Variants of a nanobody against a bacterial ABM domain protein

The target is a bacterial ABM domain-containing protein with this sequence: MIALVVTINIKPGFKDQFMASMMGDARGSNNDEPGCLRFDVLQDNEDENQIHLYEIYKDDAAVEAHRNAPHYVKWREECKDWFATENVRRLATPVYPPPEKWEKRAPVD

The binder is a nanobody that starts as: EVQLVESGGGLVQPGRSLTLSCAASGFTVSDYSMGWYRQAPGKQRELVAAIYKRYTSYADSVKGRFTISRDNAKNSIYLQMNSLRPEDTALYYCARIAYSYDDDLKIYWGQGTQVTVSS

Here is the predicted structure of the unmutated complex.
């Protein structure tokens, strides 16, 4: 089980377009990827142009499936010129809740 | 050697339909994310549609009009383009798409097929 914590800095002036595209990747990941157990989009409380992603995958194959998913590809292509800086990505291992307590989230609109 | 060969482009009137084909060799299309890109004169190349396994995505400008599909037996992908508009005029490229774990983009391109939509 793999956690991915991502911090994204959005170029000023492109927040609305970025967030609209980001919802497509989030919905696709949460609803259509069997190996994606969580995909949460979080607004930083101090920087309006910064968001955080909290993602949980079953295994490395699930992460690879996410990288190949058409909703991920679409998001990356639509947003390619709207990243202010290189994304900060942290790989982590879920410790709590314990692995046997995780189940895939129900589809969300 | 990875090769992508597009066909089916041409000159069509607005409101008509066209089907693009892409024959792949050197790999199995069902194992990869595949897509169609287009480049209009003076513009950047943009993603039109992508397919991976049973999943698809479309640019907002073409959603509801274009359909991407895959035929595994022919190792090919297709783009059905309906209700064509003058703004769909572009060079259309077949692509094999991969984002690595480190977000490195690897795209293999075809040579492109021209679609011109005009009165």
């Amino acid at each position: 089980m793999i956690a991915l914590v991502v911090t994204i800095n959005i170029k000023p002036g492109f927040k609305d377009q970025f967030m609209a595209s980001m919802m497509g990747d989030a919905r696709g990941s949460n609803n259509d990827e069997p190996g994606c157990l969580r995909f949460d989009v979080l607004q930083d409380n101090e920087d309006e142009n910064q968001i955080h992603l909290y993602e949980i995958y079953k295994d490395d194959a699930a992460v690879e499936a996410h990288r190949n998913a058409p909703h991920y590809v679409k998001w990356r292509e639509e947003c390619k010129d709207w990243f202010a800086t290189e994304n900060v990505r942290r790989l982590a291992t879920p410790v709590y809740p314990p692995p046997e307590k995780w189940e895939k989230r129900a589809p969300v609109d | 050697e990875v090769q992508l060969v597009e066909s089916g482009g041409g000159l069509v009137q607005p409101g008509r339909s066209l089907t693009l084909s892409c024959a792949a060799s050197g790999f199995t299309v069902s194992d990869y994310s595949m897509g169609w890109y287009r480049q209009a004169p003076g513009k950047q190349r943009e993603l039109v549609a992508a397919i991976y396994k049973r999943y698809t995505s479309y640019a907002d400008s073409v959603k509801g009009r274009f359909t991407i599909s895959r035929d595994n037996a022919k190792n090919s992908i297709y783009l059905q383009m309906n209700s064509l508009r003058p703004e769909d005029t572009a060079l259309y490229y077949c692509a094999r798409i991969a984002y690595s774990y480190d977000d490195d983009l690897k795209i293999y391109w075809g040579q492109g097929t021209q679609v011109t939509v005009s009165s």

The site is mostly helical, centred on target residues Val63 to Lys80, with target Leu4 and Arg89 contributed by strands. Numbering runs sequentially along each chain, with no antibody scheme, and residues belong to the binder unless marked as the target's. All structures and outcomes are computed predictions, untested by experiment.

1. Problem: Does p.Tyr99Phe+p.Asp103Asn leave the starting design's binding unchanged? Solution: No, predicted binding goes up. The start has no reliable pose, but the mutant's CDR3 settles with Phe99 against target Tyr72, Val73 and Arg76, while Asn103 hydrogen-bonds to target Tyr72, Arg76 and Arg89. Shedding a hydroxyl and a charge may make the loop easier to bury, though neither swap can be credited alone. Both are kept.

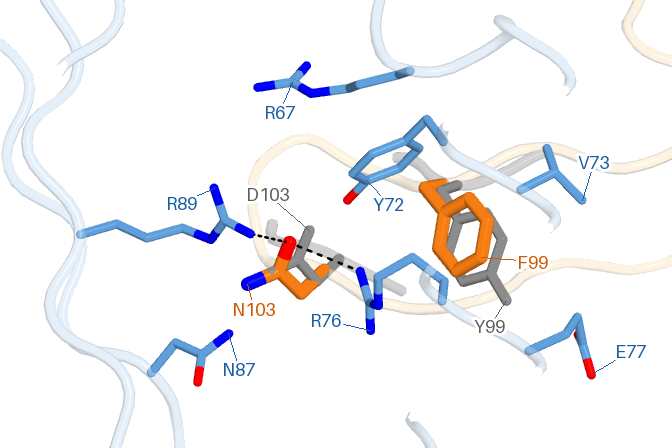
The swaps p.Tyr99Phe+p.Asp103Asn near target Tyr72, Val73, Arg76 and Arg89, with old side chains gray, new ones orange and target residues blue. The close-ups each come from a single predicted structure, whose polar contacts are dashed; some don't hold up in repeat predictions, and the text doesn't count them.

2. Problem: How does binding shift, if at all, with p.Asn103Phe? Solution: It is predicted to shift sharply upward from the best design so far. Position 103 gives up its side-chain hydrogen bonds, keeps its backbone bond to target Arg76, and fits a ring among target Leu4, Arg67, Tyr72 and Arg89. This pocket seems to reward nonpolar bulk. Phe103 is carried forward.

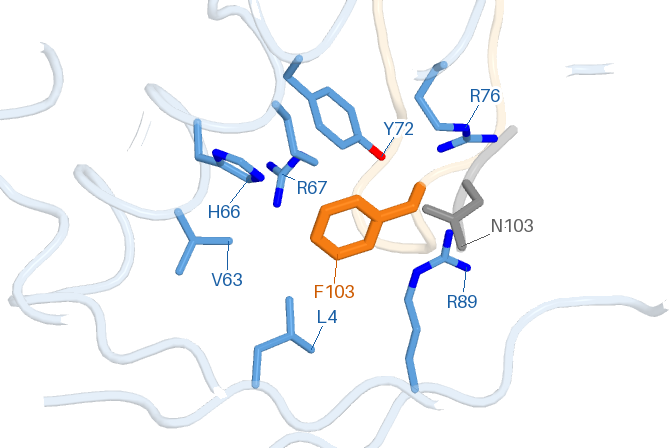
The swap p.Asn103Phe among target Leu4, Arg67, Tyr72 and Arg89.

3. Problem: What is the expected affinity change for p.Ser33Ala? Solution: A large decrease. Ser33 in CDR1 rests on target Asn68 and hydrogen-bonds to its backbone. Alanine lacks only the hydroxyl, yet the mutant cannot be placed reliably, which suggests that this bond is an anchor.

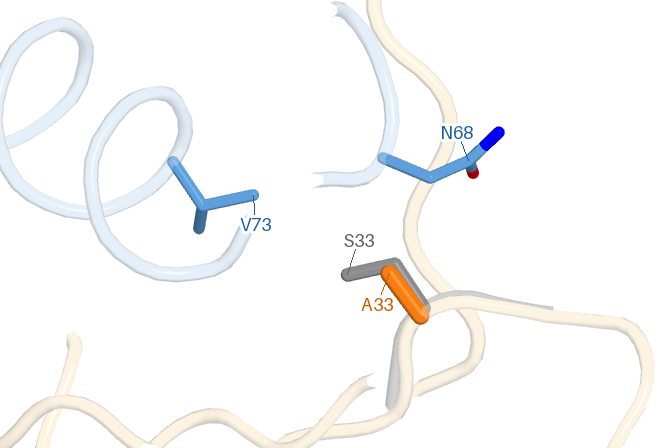
The swap p.Ser33Ala beside target Asn68 and Val73.

4. Problem: Should I worry about what p.Ser33Val+p.Thr56Ile does to binding? Solution: Yes, binding is predicted to worsen greatly. Val33 still touches target Asn68 but cannot make serine's hydrogen bond. Position 56 in CDR2 only grazes target Pro70 either way, so the missing Ser33 hydroxyl is the likelier cause.

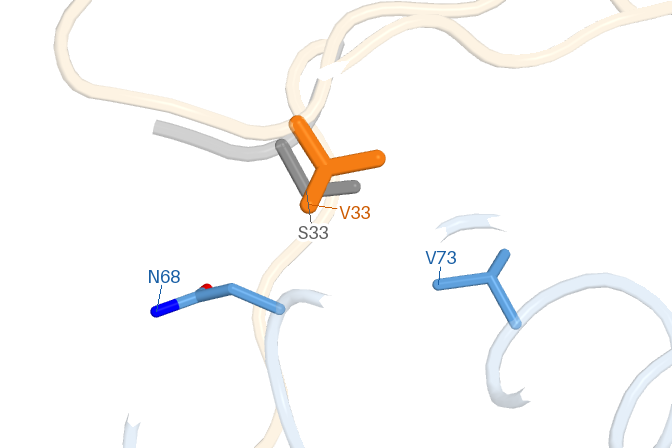
The swap p.Ser33Val beside target Asn68 and Val73.

5. Problem: Is p.Tyr52Arg+p.Ser100Arg a stronger or weaker binder than the best design so far? Solution: A far weaker one, as modelled, with no dependable pose. Tyr52 in CDR2 normally lies against target Asn68 and Pro70, and Ser100 in CDR3 makes a backbone hydrogen bond to target Arg67. Long, positive side chains may fit poorly here, but their effects are not separated.

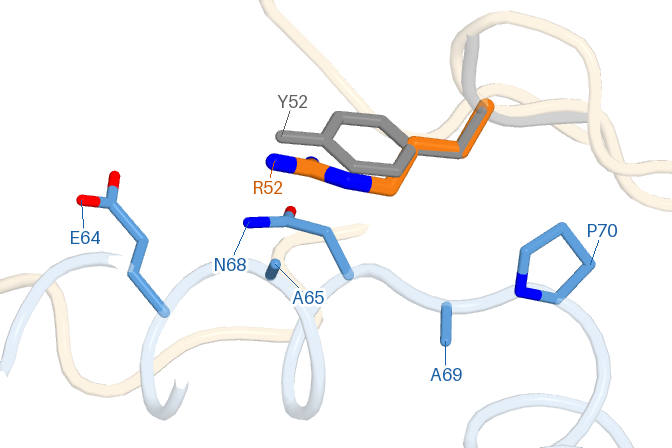
The swap p.Tyr52Arg, overlaid on the earlier pose, near target Asn68 and Pro70.

6. Problem: Does p.Tyr52Arg+p.Phe103Asp leave binding unchanged? Solution: No, predicted binding falls steeply, and no clear pose remains. Charges replace two rings, one covering target Asn68 and Pro70 and the other filling the pocket by target Leu4 and Tyr72. Either loss could be responsible.

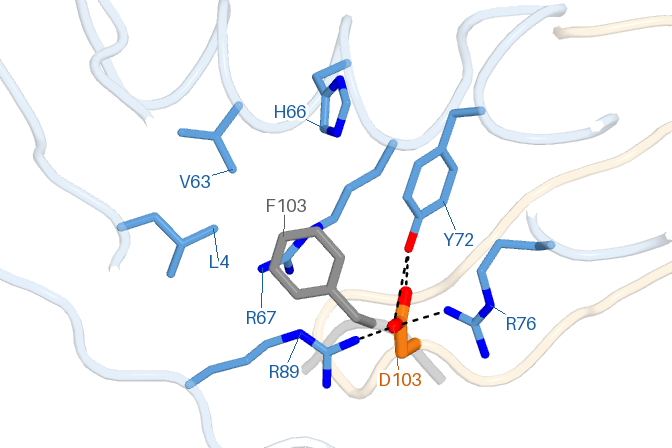
The swap p.Phe103Asp among target Leu4, Tyr72 and Arg89.

7. Problem: How does binding shift, if at all, with p.Ser33Val+p.Tyr52Arg? Solution: It shifts far downward in the prediction, leaving the pose uncertain. Ser33 and Tyr52 both meet target Asn68, so removing the serine hydroxyl and the ring together plausibly loosens the hold on that residue.

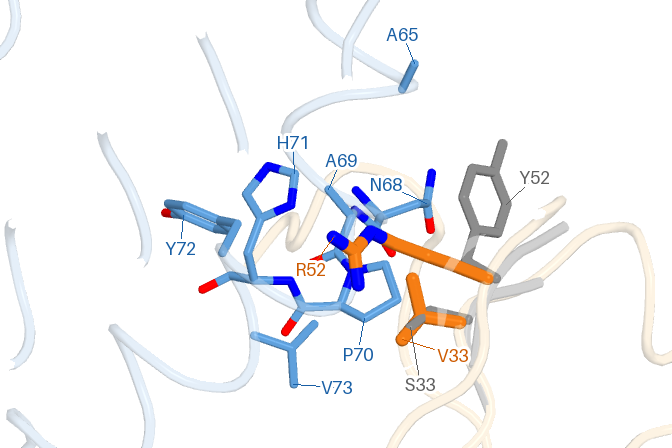
The swaps p.Ser33Val+p.Tyr52Arg, overlaid on the earlier pose, near target Asn68, Pro70 and Val73.

8. Problem: What is the expected affinity change for p.Ile97Ala+p.Phe99Tyr? Solution: A large decrease, with no trustworthy pose. Ile97 and Phe99 in CDR3 both press on target Val73, and Phe99 also meets target Arg67, Tyr72 and Arg76. Alanine may leave a gap, while tyrosine may push a hydroxyl into a snug contact.

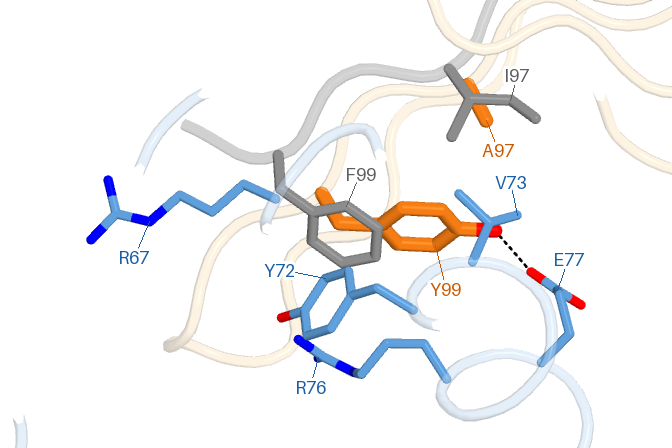
The swaps p.Ile97Ala+p.Phe99Tyr near target Arg67, Tyr72, Val73 and Arg76.

9. Problem: Should I worry about what p.Tyr101Arg does to binding? Solution: No, it is predicted to enhance it. Tyr101 in CDR3 leans on target Leu91, whereas Arg101 merely brushes target Arg67. These contacts do not explain the gain. The mutant becomes the best design so far.

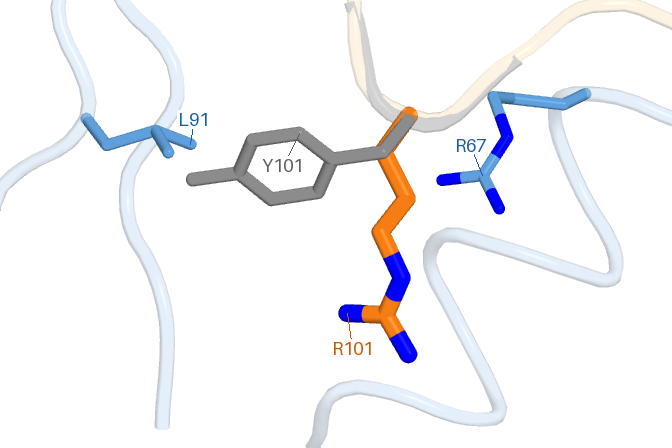
The swap p.Tyr101Arg near target Arg67 and Leu91.

10. Problem: Does p.Tyr52Arg alone make a stronger binder or a weaker one? Solution: A much weaker one, by prediction. Arg52 still reaches target Pro70 but loses tyrosine's contact with target Asn68. With the swap now isolated, it appears that a flexible, charged chain cannot stand in for a flat ring on this surface.

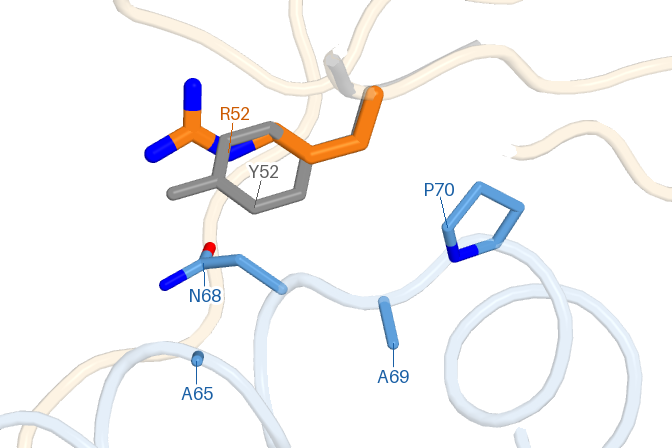
The swap p.Tyr52Arg beside target Asn68, Ala69 and Pro70.

11. Problem: Does p.Phe103Asp alone leave binding unchanged? Solution: No, computed binding drops sharply. Asp103 forms salt bridges with target Arg76 and Arg89 and a hydrogen bond to target Tyr72, but loses the ring's packing against target Leu4, Arg67 and Tyr72. Filling the pocket apparently matters more than pairing with its charges, perhaps because stripping water from a carboxylate is costly.

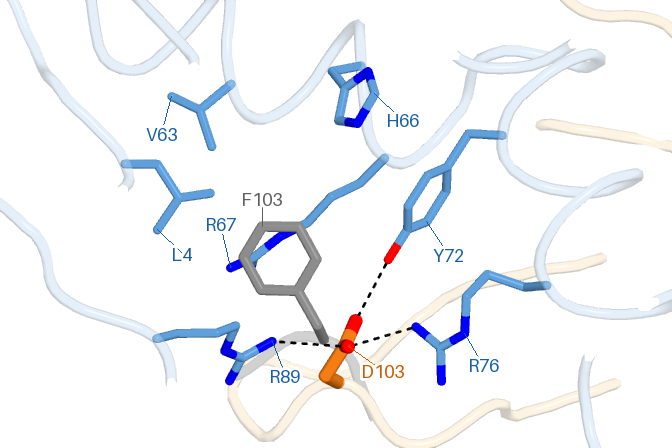
The swap p.Phe103Asp among target Leu4, Tyr72, Arg76 and Arg89.

12. Problem: How does binding shift, if at all, with p.Ile97Pro? Solution: It is predicted to shift far downward, and the mutant has no settled pose. Ile97 makes a nonpolar contact with target Val73. Proline is shorter, restricts the backbone and lacks an amide hydrogen, so it may both lose that contact and distort the base of CDR3.

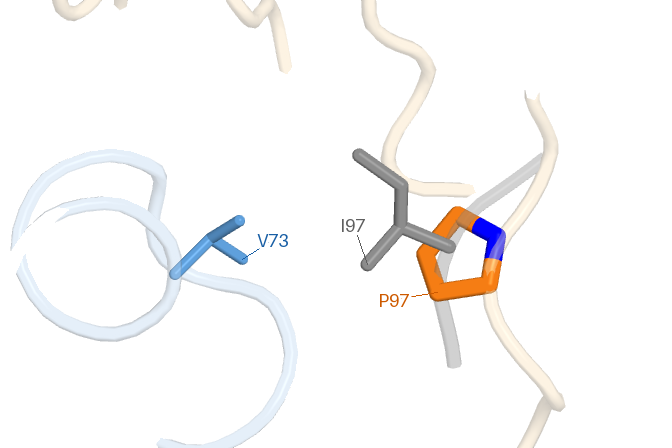
The swap p.Ile97Pro, overlaid on the earlier pose, beside target Val73.

13. Problem: What is the expected affinity change for p.Tyr55Leu+p.Ala98Glu? Solution: An increase. Leu55 in CDR2 stays against target Asp32 and Pro70, without tyrosine's hydrogen bond to the backbone of that aspartate. Position 98 in CDR3 has no lasting target contact either way. In the framework, Tyr37 gains a hydrogen bond to target Glu77 while Arg45 loses a backbone bond to target Lys80. These trades give no clear explanation. Both swaps are carried forward.

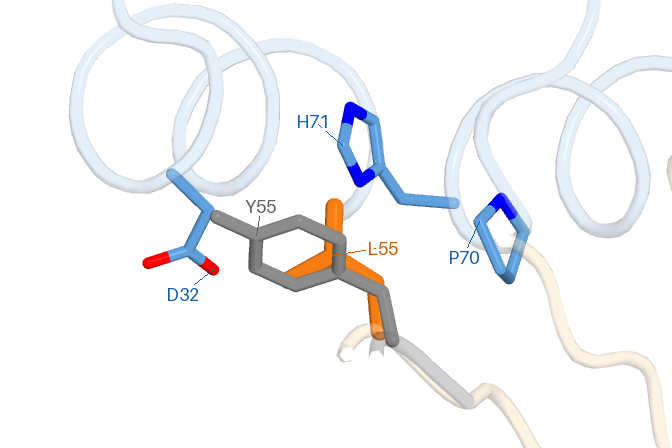
The swap p.Tyr55Leu near target Asp32, Pro70 and His71.

14. Problem: Should I worry about what p.Tyr52Phe does to binding? Solution: No, predicted binding stays about the same. Phe52 covers target Asn68 and Pro70 as tyrosine does, suggesting that the ring matters and its hydroxyl is dispensable. The best design so far keeps Tyr52.

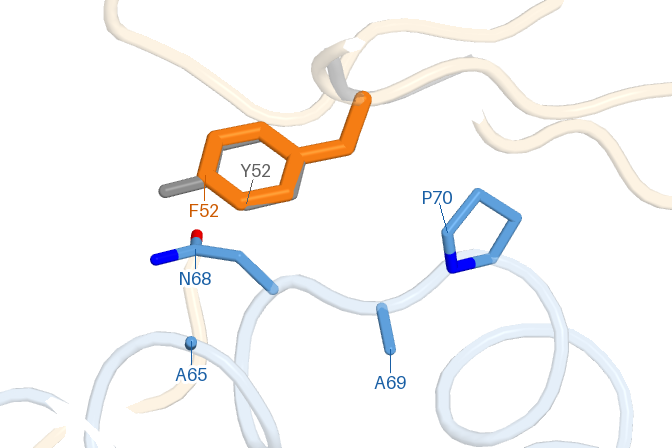
The swap p.Tyr52Phe beside target Asn68 and Pro70.

15. Problem: Does p.Ile51Asp+p.Ser57Tyr make a stronger binder or a weaker one? Solution: A far weaker one, as computed. In CDR2, Tyr57 still touches target Pro70 and Lys74 but lacks serine's hydrogen bond to that proline's backbone. Target Lys74 also loses a backbone bond from binder Tyr58 and a salt bridge with binder Asp60, perhaps through crowding. Position 51 hardly meets the target, though a charge there could unsettle the loop.

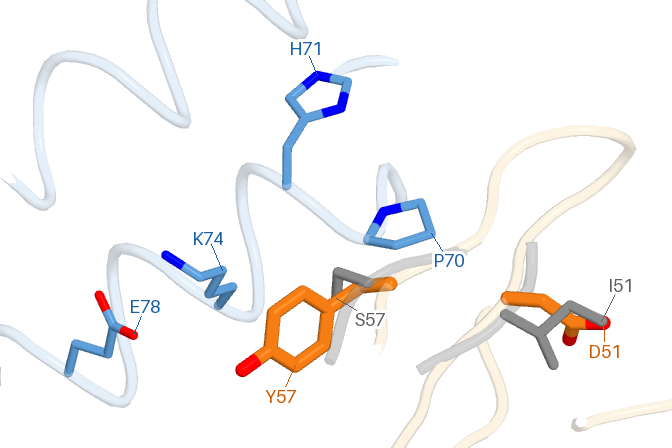
The swaps p.Ile51Asp+p.Ser57Tyr near target Pro70 and Lys74.

16. Problem: Does p.Ser33Asn+p.Ala50Glu leave binding unchanged? Solution: No, modelled binding falls a long way, with no convincing pose. Ser33 bonds to the backbone of target Asn68, and Ala50 in CDR2 sits against target Pro70. Both replacements are larger, so either may overcrowd a close approach.

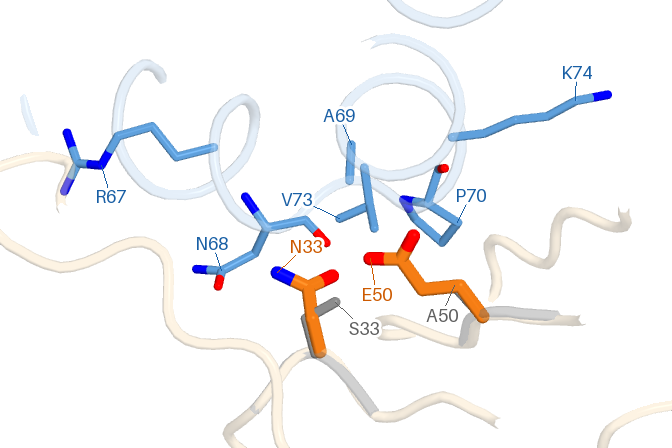
The swaps p.Ser33Asn+p.Ala50Glu, overlaid on the earlier pose, near target Asn68 and Pro70.

17. Problem: How does binding shift, if at all, with p.Tyr52Ile+p.Phe103Asp? Solution: It shifts steeply downward in the prediction, and the pose becomes unreliable. The mutant removes the ring over target Asn68 and Pro70 and the ring beside target Leu4 and Tyr72. Since Asp103 is damaging alone, this says little about Ile52.

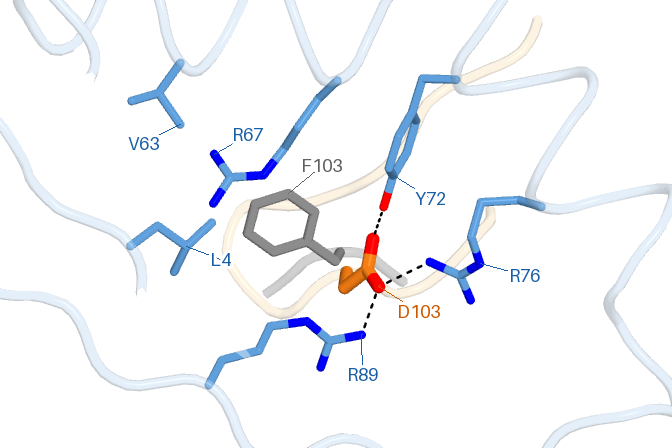
The swap p.Phe103Asp among target Leu4, Arg67, Tyr72 and Arg89.

The best design overall is mutant 13, which carries p.Tyr55Leu+p.Ala98Glu+p.Tyr99Phe+p.Tyr101Arg+p.Asp103Phe. It has a confidently modelled interface and is predicted to bind far better than the start. Its sequence is: EVQLVESGGGLVQPGRSLTLSCAASGFTVSDYSMGWYRQAPGKQRELVAAIYKRLTSYADSVKGRFTISRDNAKNSIYLQMNSLRPEDTALYYCARIEFSRDFDLKIYWGQGTQVTVSS

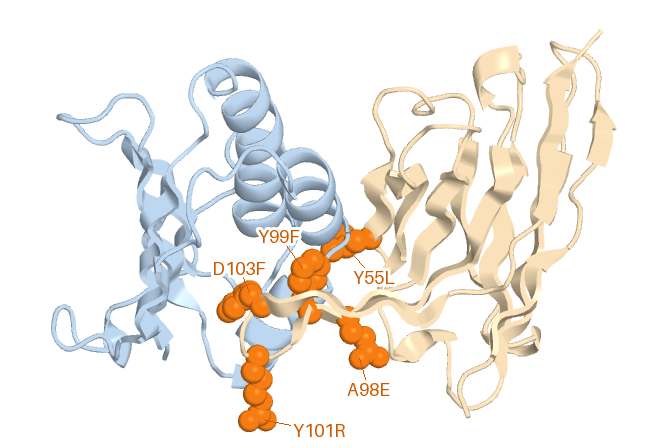
The final complex, with the target pale blue, the binder pale orange and side chains that differ from the start as orange spheres.

Against this target, the predictions favor nonpolar contacts from CDR3: Phe103 in the pocket of target Leu4, Arg67, Tyr72 and Arg89, with binder Ile97 and Phe99 over target Val73. They also favor serine at 33, bonded to the backbone of target Asn68, and a tyrosine or phenylalanine ring at 52 across target Asn68 and Pro70. Paired swaps point more tentatively to keeping Ala50 and Ser57 small and preserving the salt bridge from Asp60 to target Lys74. Positions 55 and 101 need not be aromatic. The swaps to avoid are those that remove the hydroxyl at 33 or place arginine at 52, proline at 97 or aspartate at 103, however attractive that aspartate's salt bridges look.